The target is an EthD domain-containing protein from leotiomyceta.

Target sequence: MVYKVMVLAGRKDGITHDYFKSRYEQHMHLMAKLAGDAAPLKHTRWYPKHEGPDDKPVFLAGSPDSMFHDVIAEITCESEEAFGAFVQSLNTDEAKAAIAADEAGFWDRKRQSVVVIGNVEVWEGKEN

Starting nanobody, numbered sequentially along the chain: DVQLVESGGGLVQPGGSLRLSCAYSGSSSSIYVADWYRQAPGKERELVAGIFYDIETGADSTNYADSVKGRFTISRDSAKNTVYLQMNSLKPEDTAVYYCNALVESDDGFYGYWGQGTQVTVSS

Backbone model:
């Protein structure tokens, strides 16, 4: 049974959404090298569209008070045990130091949430 | 010993210029990402500028704090394992200790370093 985790993350003050996106994508190379064979099956990143002089998300509904993230990501592993192995690959002193050094320049840990995805339900609007 | 060493600080008049250097002394390695920070007396350390080689575009990607945009330029020389911060049109509020933070990629892993800091004082 696949195991899915959602990551919500946001930028440090003083950088743009586009710079955060570029650094986050570069950060994926670091993560892949550290994880090696323990890397997830899939890592999907959604970057909310941002625009205007204030570099804010484009809302169709809702409020900036409840949505301030620069990325919404989904990590998929083969099992909970596989996810545990991925986390352990990042938990050595060397890996933690490298991750912290990279994140210091773009990632605000106070805006981060990591949650387990329970069920996924899909509504398809058209026939295949 | 492998070190990350800042240099180029000093005393300068308002409107003047300084160039800070951040040199990594290790061999067989490259700077993966580097950031300049500054800390004024009684204030928290703040991010000033950052640089990394963006493998998707094949070019350096940079960012600047709003307070320094248009005045400061970050760059790197990969052959020298050195990152530069060119600081133009300096103001008294730029007075701080400037720190370099770098993540270095080598064959056997990634390593993070902080420099010791270099003082910049802007005063008439």
């Amino acid at each position: 049974m696949v195991y899915k985790v959602m990551v919500l993350a946001g930028r440090k003050d003083g950088i743009t959404h586009d710079y955060f996106k570029s650094r986050y994508e570069q950060h994926m190379h670091l993560m892949a090298k550290l994880a090696g064979d323990a890397a997830p099956l899939k890592h999907t990143r959604w970057y909310p569209k941002h625009e205007g002089p204030d570099d804010k998300p484009v809302f169709l509904a809702g409020s900036p008070d409840s949505m301030f993230h620069d990325v919404i990501a989904e990590i998929t592993c083969e099992s909970e045990e596989a996810f545990g192995a991925f986390v352990q690959s990042l938990n050595t002193d060397e890996a933690k130091a490298a991750i912290a050094a990279d994140e210091a320049g773009f990632w605000d840990r106070k805006r981060q949430s990591v949650v387990v995805i329970g069920n996924v339900e899909v509504w398809e609007g058209k026939e295949n | 010993d492998v070190q990350l060493v800042e240099s180029g600080g000093g005393l300068v008049q308002p409107g003047g210029s300084l160039r800070l250097s951040c040199a990594y002394s290790g061999s067989s390695s490259s700077i993966y990402v580097a950031d300049w920070y500054r800390q004024a007396p009684g204030k928290e350390r703040e991010l000033v500028a950052g640089i990394f080689y963006d493998i998707e575009t094949g070019a350096d990607s940079t960012n600047y704090a709003d307070s320094v945009k248009g005045r400061f330029t970050i760059s790197r020389d990969s052959a020298k394992n050195t990152v530069y911060l060119q600081m133009n049109s300096l103001k008294p509020e730029d007075t701080a200790v400037y720190y370099c933070n770098a993540l270095v990629e080598s064959d056997d892993g990634f390593y993070g370093y902080w420099g010791q800091g270099t003082q910049v004082t802007v005063s008439s």

Every structure and binding outcome here is computed, and nothing has been measured.

After Val33 to Pro in CDR1, the binder is predicted to show a large loss in affinity. Val33 rests against the target's Arg23 and Asp102, whereas the variant has no reliable placement on the target. Proline removes a backbone NH and restricts the chain, which may distort the loop.

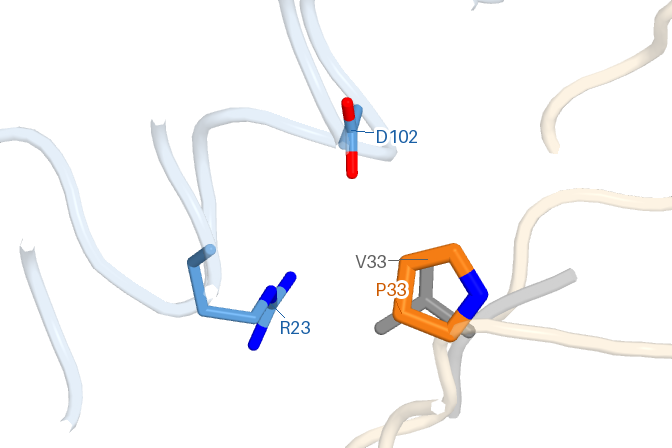
Val33 to Pro near target Arg23 and Asp102, with the old side chain gray, the new one orange and target residues blue. The close-ups each come from a single predicted structure, whose polar contacts are dashed; a bond that most other predictions lack is treated as absent in the text.

Put simply, Tyr32 to Leu with Val33 to Arg makes the modelled binder stick far less tightly. Tyr32 lies against the target's Gln26 and hydrogen bonds to its backbone, but the variant finds no dependable pose. Arginine beside the target's Arg23 could be repulsive, though either substitution might be responsible.

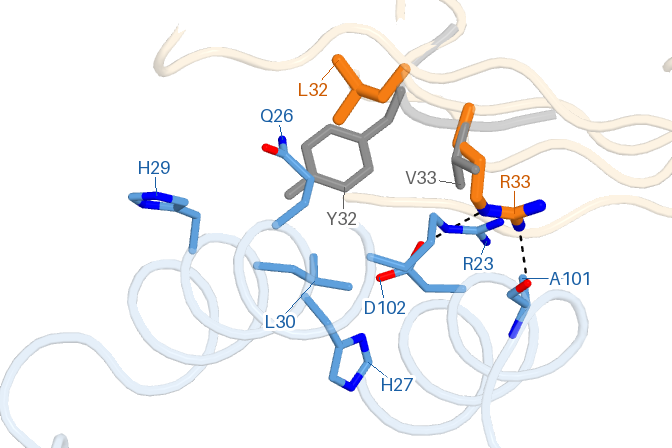
Tyr32 to Leu and Val33 to Arg, with target residues including Arg23, Gln26 and Asp102.

Next is Tyr32 to Phe with Glu56 to Lys in CDR2, and the predicted call is enhanced binding. Phe32 gives up the hydrogen bond but packs against the target's Gln26, His29 and Leu30. Glu56 sits near a like charge, the target's Glu25, and lysine turns that into a salt bridge, despite having the target's Arg45 nearby. Both changes make chemical sense, and their shares cannot be separated. This pair becomes the incumbent.

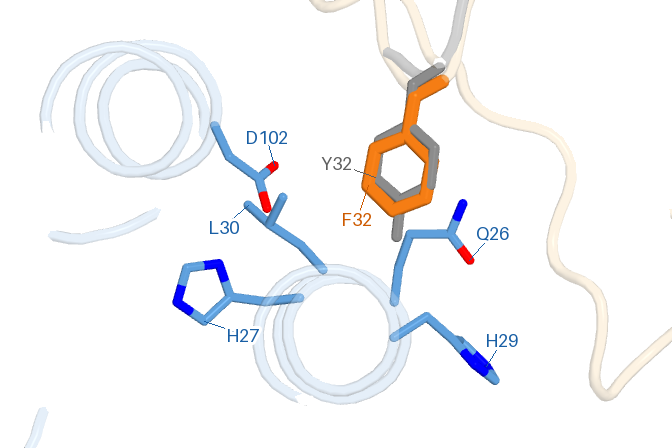
Tyr32 to Phe, with target residues including Gln26, His29 and Leu30.

Bottom line on Val33 to Tyr with Lys56 to Leu: much poorer predicted binding. Tyr33 moves from valine's partner, target Arg23, to target Ala101 and Asp102, while Leu56 still touches target Glu25 but cannot pair with its charge. New hydrogen bonds appear, but the binder loses Asp35's salt bridge to target Arg23 and the bonds from Tyr37 to target Ala104 and Tyr53 to target Gln26. That suggests a shifted interface.

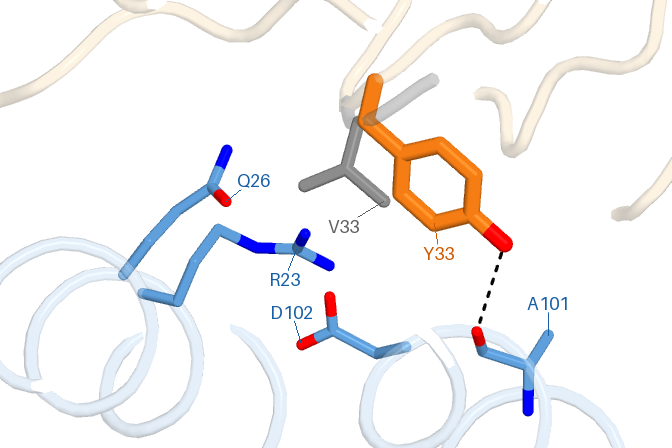
Val33 to Tyr near target Arg23, Gln26, Ala101 and Asp102.

The Val33 to Gln substitution sharply reduces predicted affinity. Glutamine keeps the contact with the target's Arg23 and adds a hydrogen bond to it, and further bonds form elsewhere, but binder Phe32 comes away from target Leu30. The contacts hardly explain so large a drop. My inference is that valine's compact, branched shape matters more here than an extra polar partner.

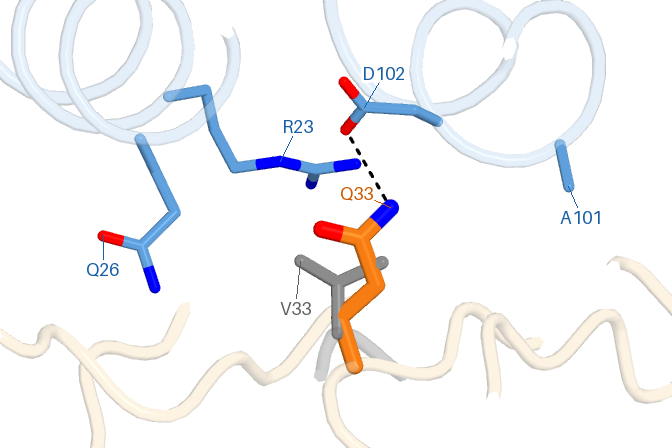
Val33 to Gln near target Arg23, Gln26, Ala101 and Asp102.

After Ile51 to Ser and Phe52 to Trp in CDR2, expect a large loss in affinity relative to the incumbent. Ile51 only grazes the target's Tyr19, but Phe52 nestles among target Tyr19, Ser22, Arg23 and Gln26. The variant cannot be placed with confidence. Tryptophan may overfill that site, or serine may remove hydrophobic support for the loop.

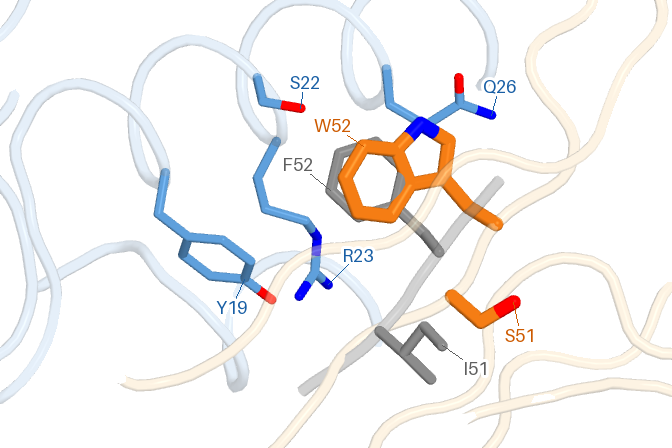
Ile51 to Ser and Phe52 to Trp near target Tyr19, Ser22, Arg23 and Gln26.

Put simply, Phe32 to Met with Asn101 to Arg in CDR3 leaves the modelled binder sticking about as before. Met32 keeps none of the ring's contacts steadily, while Arg101 reaches the target's Ala101 and Ala104, where asparagine only brushed the former. A gain may be offsetting a loss, but neither is tested alone. The incumbent stays.

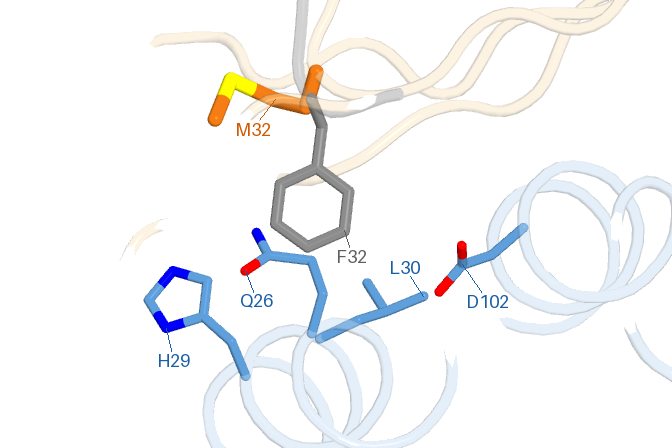
Phe32 to Met near target Gln26, His29, Leu30 and Asp102.

For Leu103 to Pro with Phe110 to Pro, both in CDR3, the predicted call is greatly reduced binding. In the incumbent, Leu103 touches the target's Leu30, Ala98 and Asp102, and Phe110 covers target Leu30 and Lys33. No trustworthy pose remains, plausibly because the prolines both shrink this hydrophobic surface and constrain the loop.

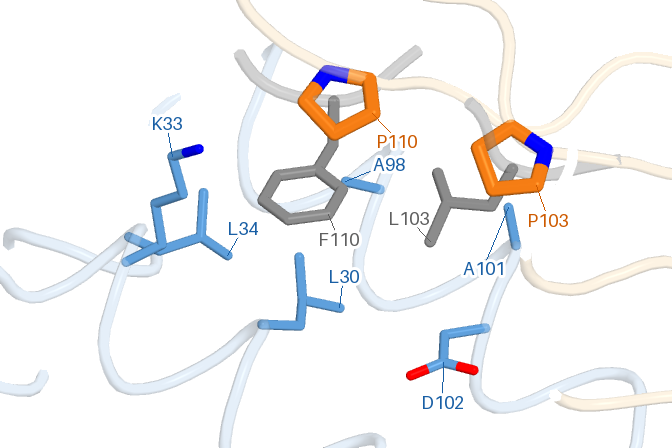
Leu103 to Pro and Phe110 to Pro laid onto the earlier design's pose, with target residues including Leu30, Lys33, Ala98 and Asp102.

Bottom line on Ile55 to Val in CDR2 with Phe110 to Leu: far poorer computed binding. Ile55 leans on the target's His29 and Phe110 on target Leu30 and Lys33, and the variant has no convincing pose. Both replacements stay hydrophobic but are smaller, so size or shape probably matters at one or both positions.

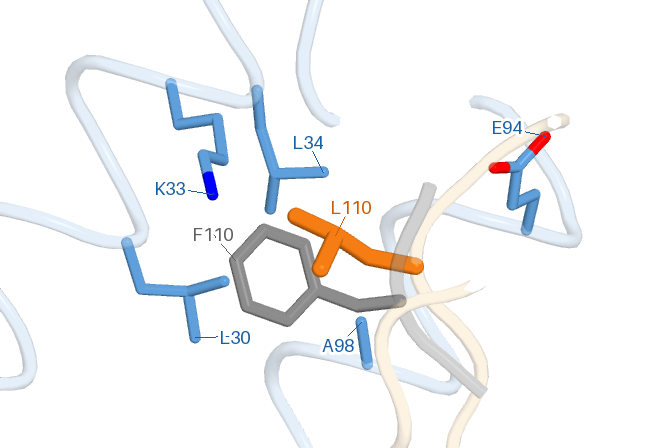
Phe110 to Leu, with target residues including Leu30, Lys33 and Leu34.

The Glu105 to Asp substitution in CDR3 is roughly neutral for predicted affinity and is not kept. The shorter acid preserves the salt bridge to the target's Lys33, perhaps because lysine is flexible enough to meet either. Framework Asn63 loses its hydrogen bond to the backbone of target Gly14, at no evident cost.

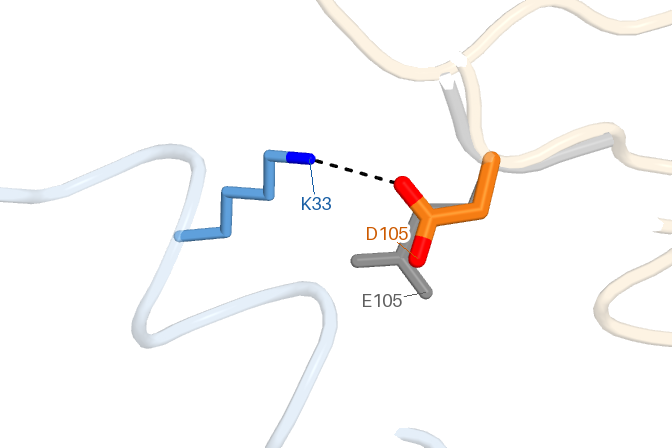
Glu105 to Asp beside target Lys33.

After Val33 to Trp and Phe52 to Tyr, the binder is expected to show a steep loss in affinity. Both original residues contact the target's Arg23, and the variant settles into no reliable pose. Crowding is a reasonable guess. Since other replacements of Val33 fare badly alone, this says little about the added hydroxyl at position 52.

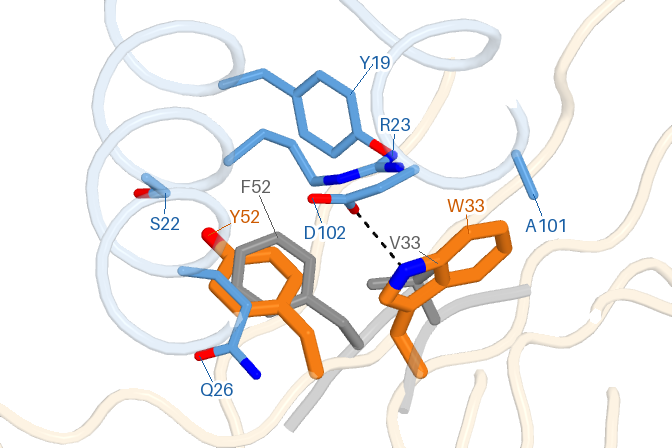
Val33 to Trp and Phe52 to Tyr, with target residues including Tyr19, Arg23, Gln26 and Asp102.

Put simply, Asp54 to Asn in CDR2 makes the modelled binder stick much as the incumbent does. Either side chain only skims the target's Ser22 and Gln26, so the charge seems to contribute little. Asp54 is retained.

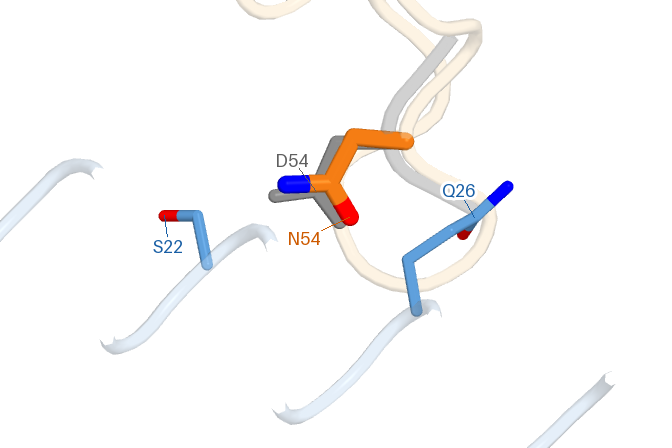
Asp54 to Asn near target Ser22 and Gln26.

On to Leu103 to Val, where the predicted call is enhanced binding. Valine drops the contact with the target's Leu30, keeps target Ala98 and Asp102, and adds target Ala101. Binder Asn101 now packs on that same alanine, and framework Tyr37 gains a hydrogen bond to the backbone of target Gly105. The shorter side chain may let the binder sit closer to this helix. This is the new incumbent.

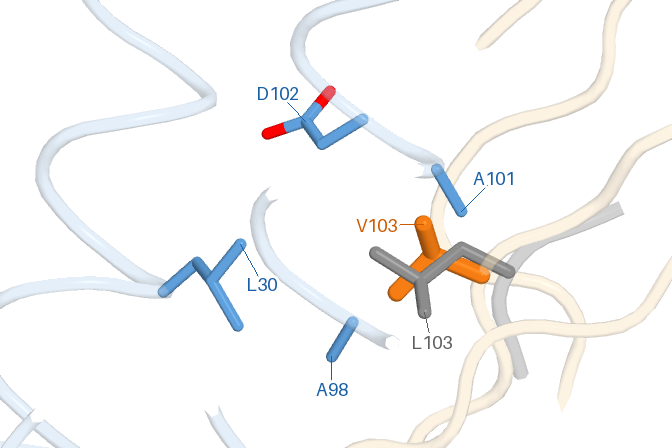
Leu103 to Val near target Leu30, Ala98, Ala101 and Asp102.

Bottom line on Tyr53 to Trp in CDR2 with Gly109 to Thr in CDR3: improved predicted binding. Position 53 keeps its backbone hydrogen bond to the target's Gln26, and Thr109 lightly touches target Lys33 and Leu34, where glycine had no steady contact. Those small changes do not explain the gain, although replacing glycine could stiffen the loop. Both substitutions are carried forward.

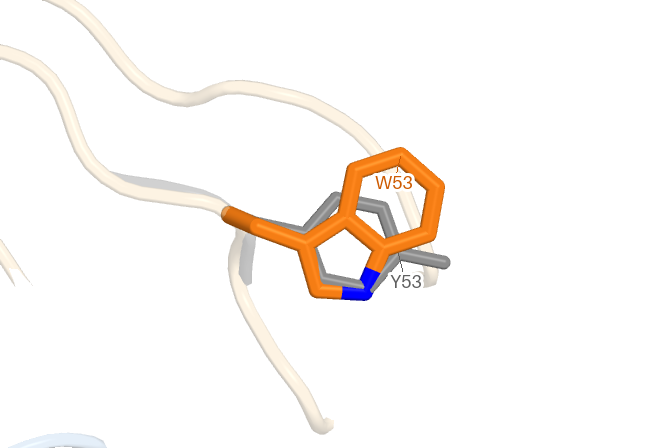
Tyr53 to Trp, with no target residue close enough to be drawn.

The combination of Asp54 to Thr and Asp107 to Tyr in CDR3 reduces predicted affinity. Thr54 grazes only the target's Gln26, and Tyr107 makes a backbone hydrogen bond to target Lys33, which aspartate scarcely reached. Meanwhile binder Lys56 loses both its packing and its salt bridge with target Glu25. That is a plausible cost, though it cannot be assigned to either substitution.

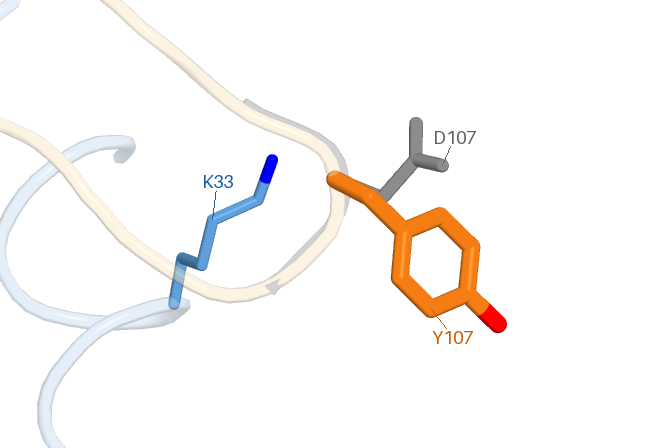
Asp107 to Tyr beside target Lys33.

After Asp107 to Ser alone, the binder is predicted to be about on a par with the incumbent. Serine makes the same kind of backbone hydrogen bond to the target's Lys33 as tyrosine. Neither that bond nor the lost charge appears decisive, and Asp107 stays.

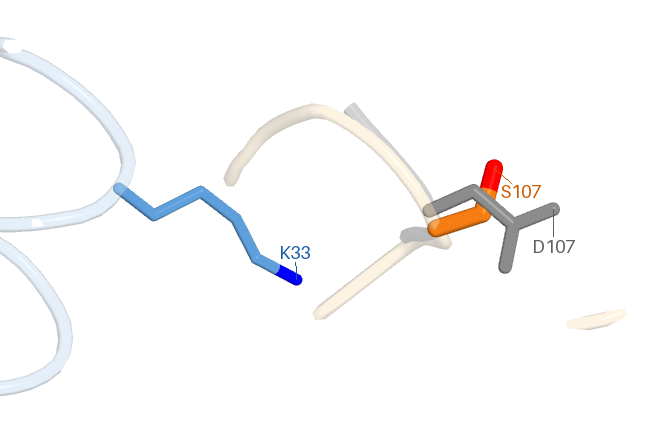
Asp107 to Ser beside target Lys33.

Put simply, Asp108 to Thr in CDR3 leaves the modelled binder sticking about as tightly as before. Both residues make only glancing contact with the target's Lys33, so there is probably little to gain or lose. This step is not kept either.

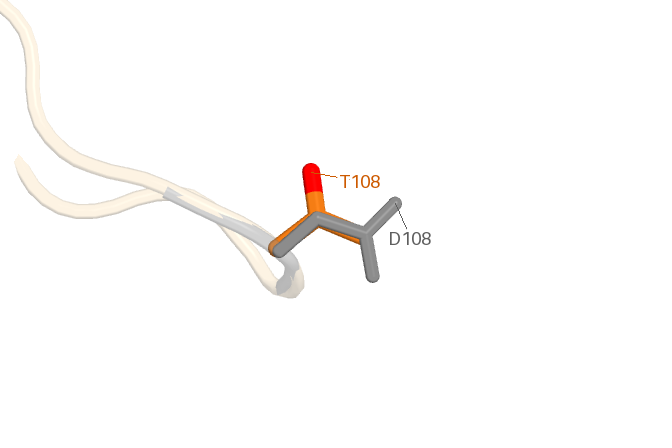
Asp108 to Thr, with no target residue close enough to be drawn.

The best design overall carries Tyr32 to Phe, Tyr53 to Trp, Glu56 to Lys, Leu103 to Val and Gly109 to Thr. Its interface is modelled with confidence, and it is predicted to bind far better than the start.

Final sequence: DVQLVESGGGLVQPGGSLRLSCAYSGSSSSIFVADWYRQAPGKERELVAGIFWDIKTGADSTNYADSVKGRFTISRDSAKNTVYLQMNSLKPEDTAVYYCNAVVESDDTFYGYWGQGTQVTVSS

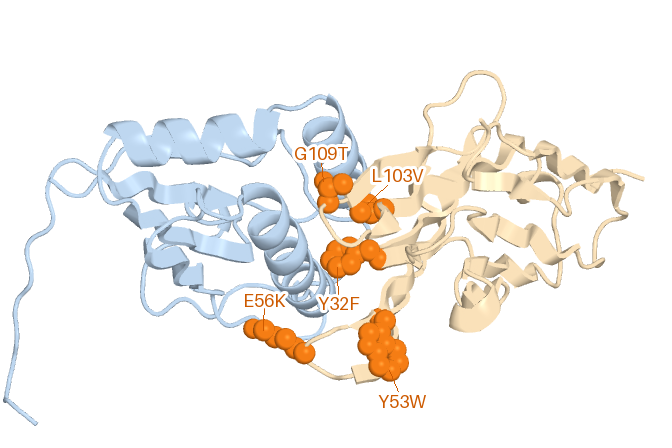
The whole final complex, with the target pale blue, the binder pale orange and the side chains that differ from the start as orange spheres.

For this target, the predictions favor close hydrophobic packing along the helix running from its Tyr19 to Leu34. The binder supplies that with Phe52, Phe32, Ile55 and Phe110, plus a compact Val33 against target Arg23. On the helix bearing target Ala101 and Asp102, binder position 103 does better with valine than leucine, while framework Tyr37 hydrogen bonds to the backbone of target Ala104 and Gly105.

The favored design also matches charges, with binder Asp35 facing target Arg23, Lys56 facing target Glu25, and Glu105 facing target Lys33, where Asp serves about equally well. Binder positions 54, 107 and 108 each tolerate a small neutral polar replacement.

The predictions argue most clearly against proline or longer side chains at binder position 33. Enlarging Phe52, shrinking Ile55 or Phe110, putting prolines in CDR3 and losing the Lys56 salt bridge also look risky, though that evidence comes only from paired substitutions. Extra hydrogen bonds are no assurance of better predicted binding here, and good fit seems to count for more.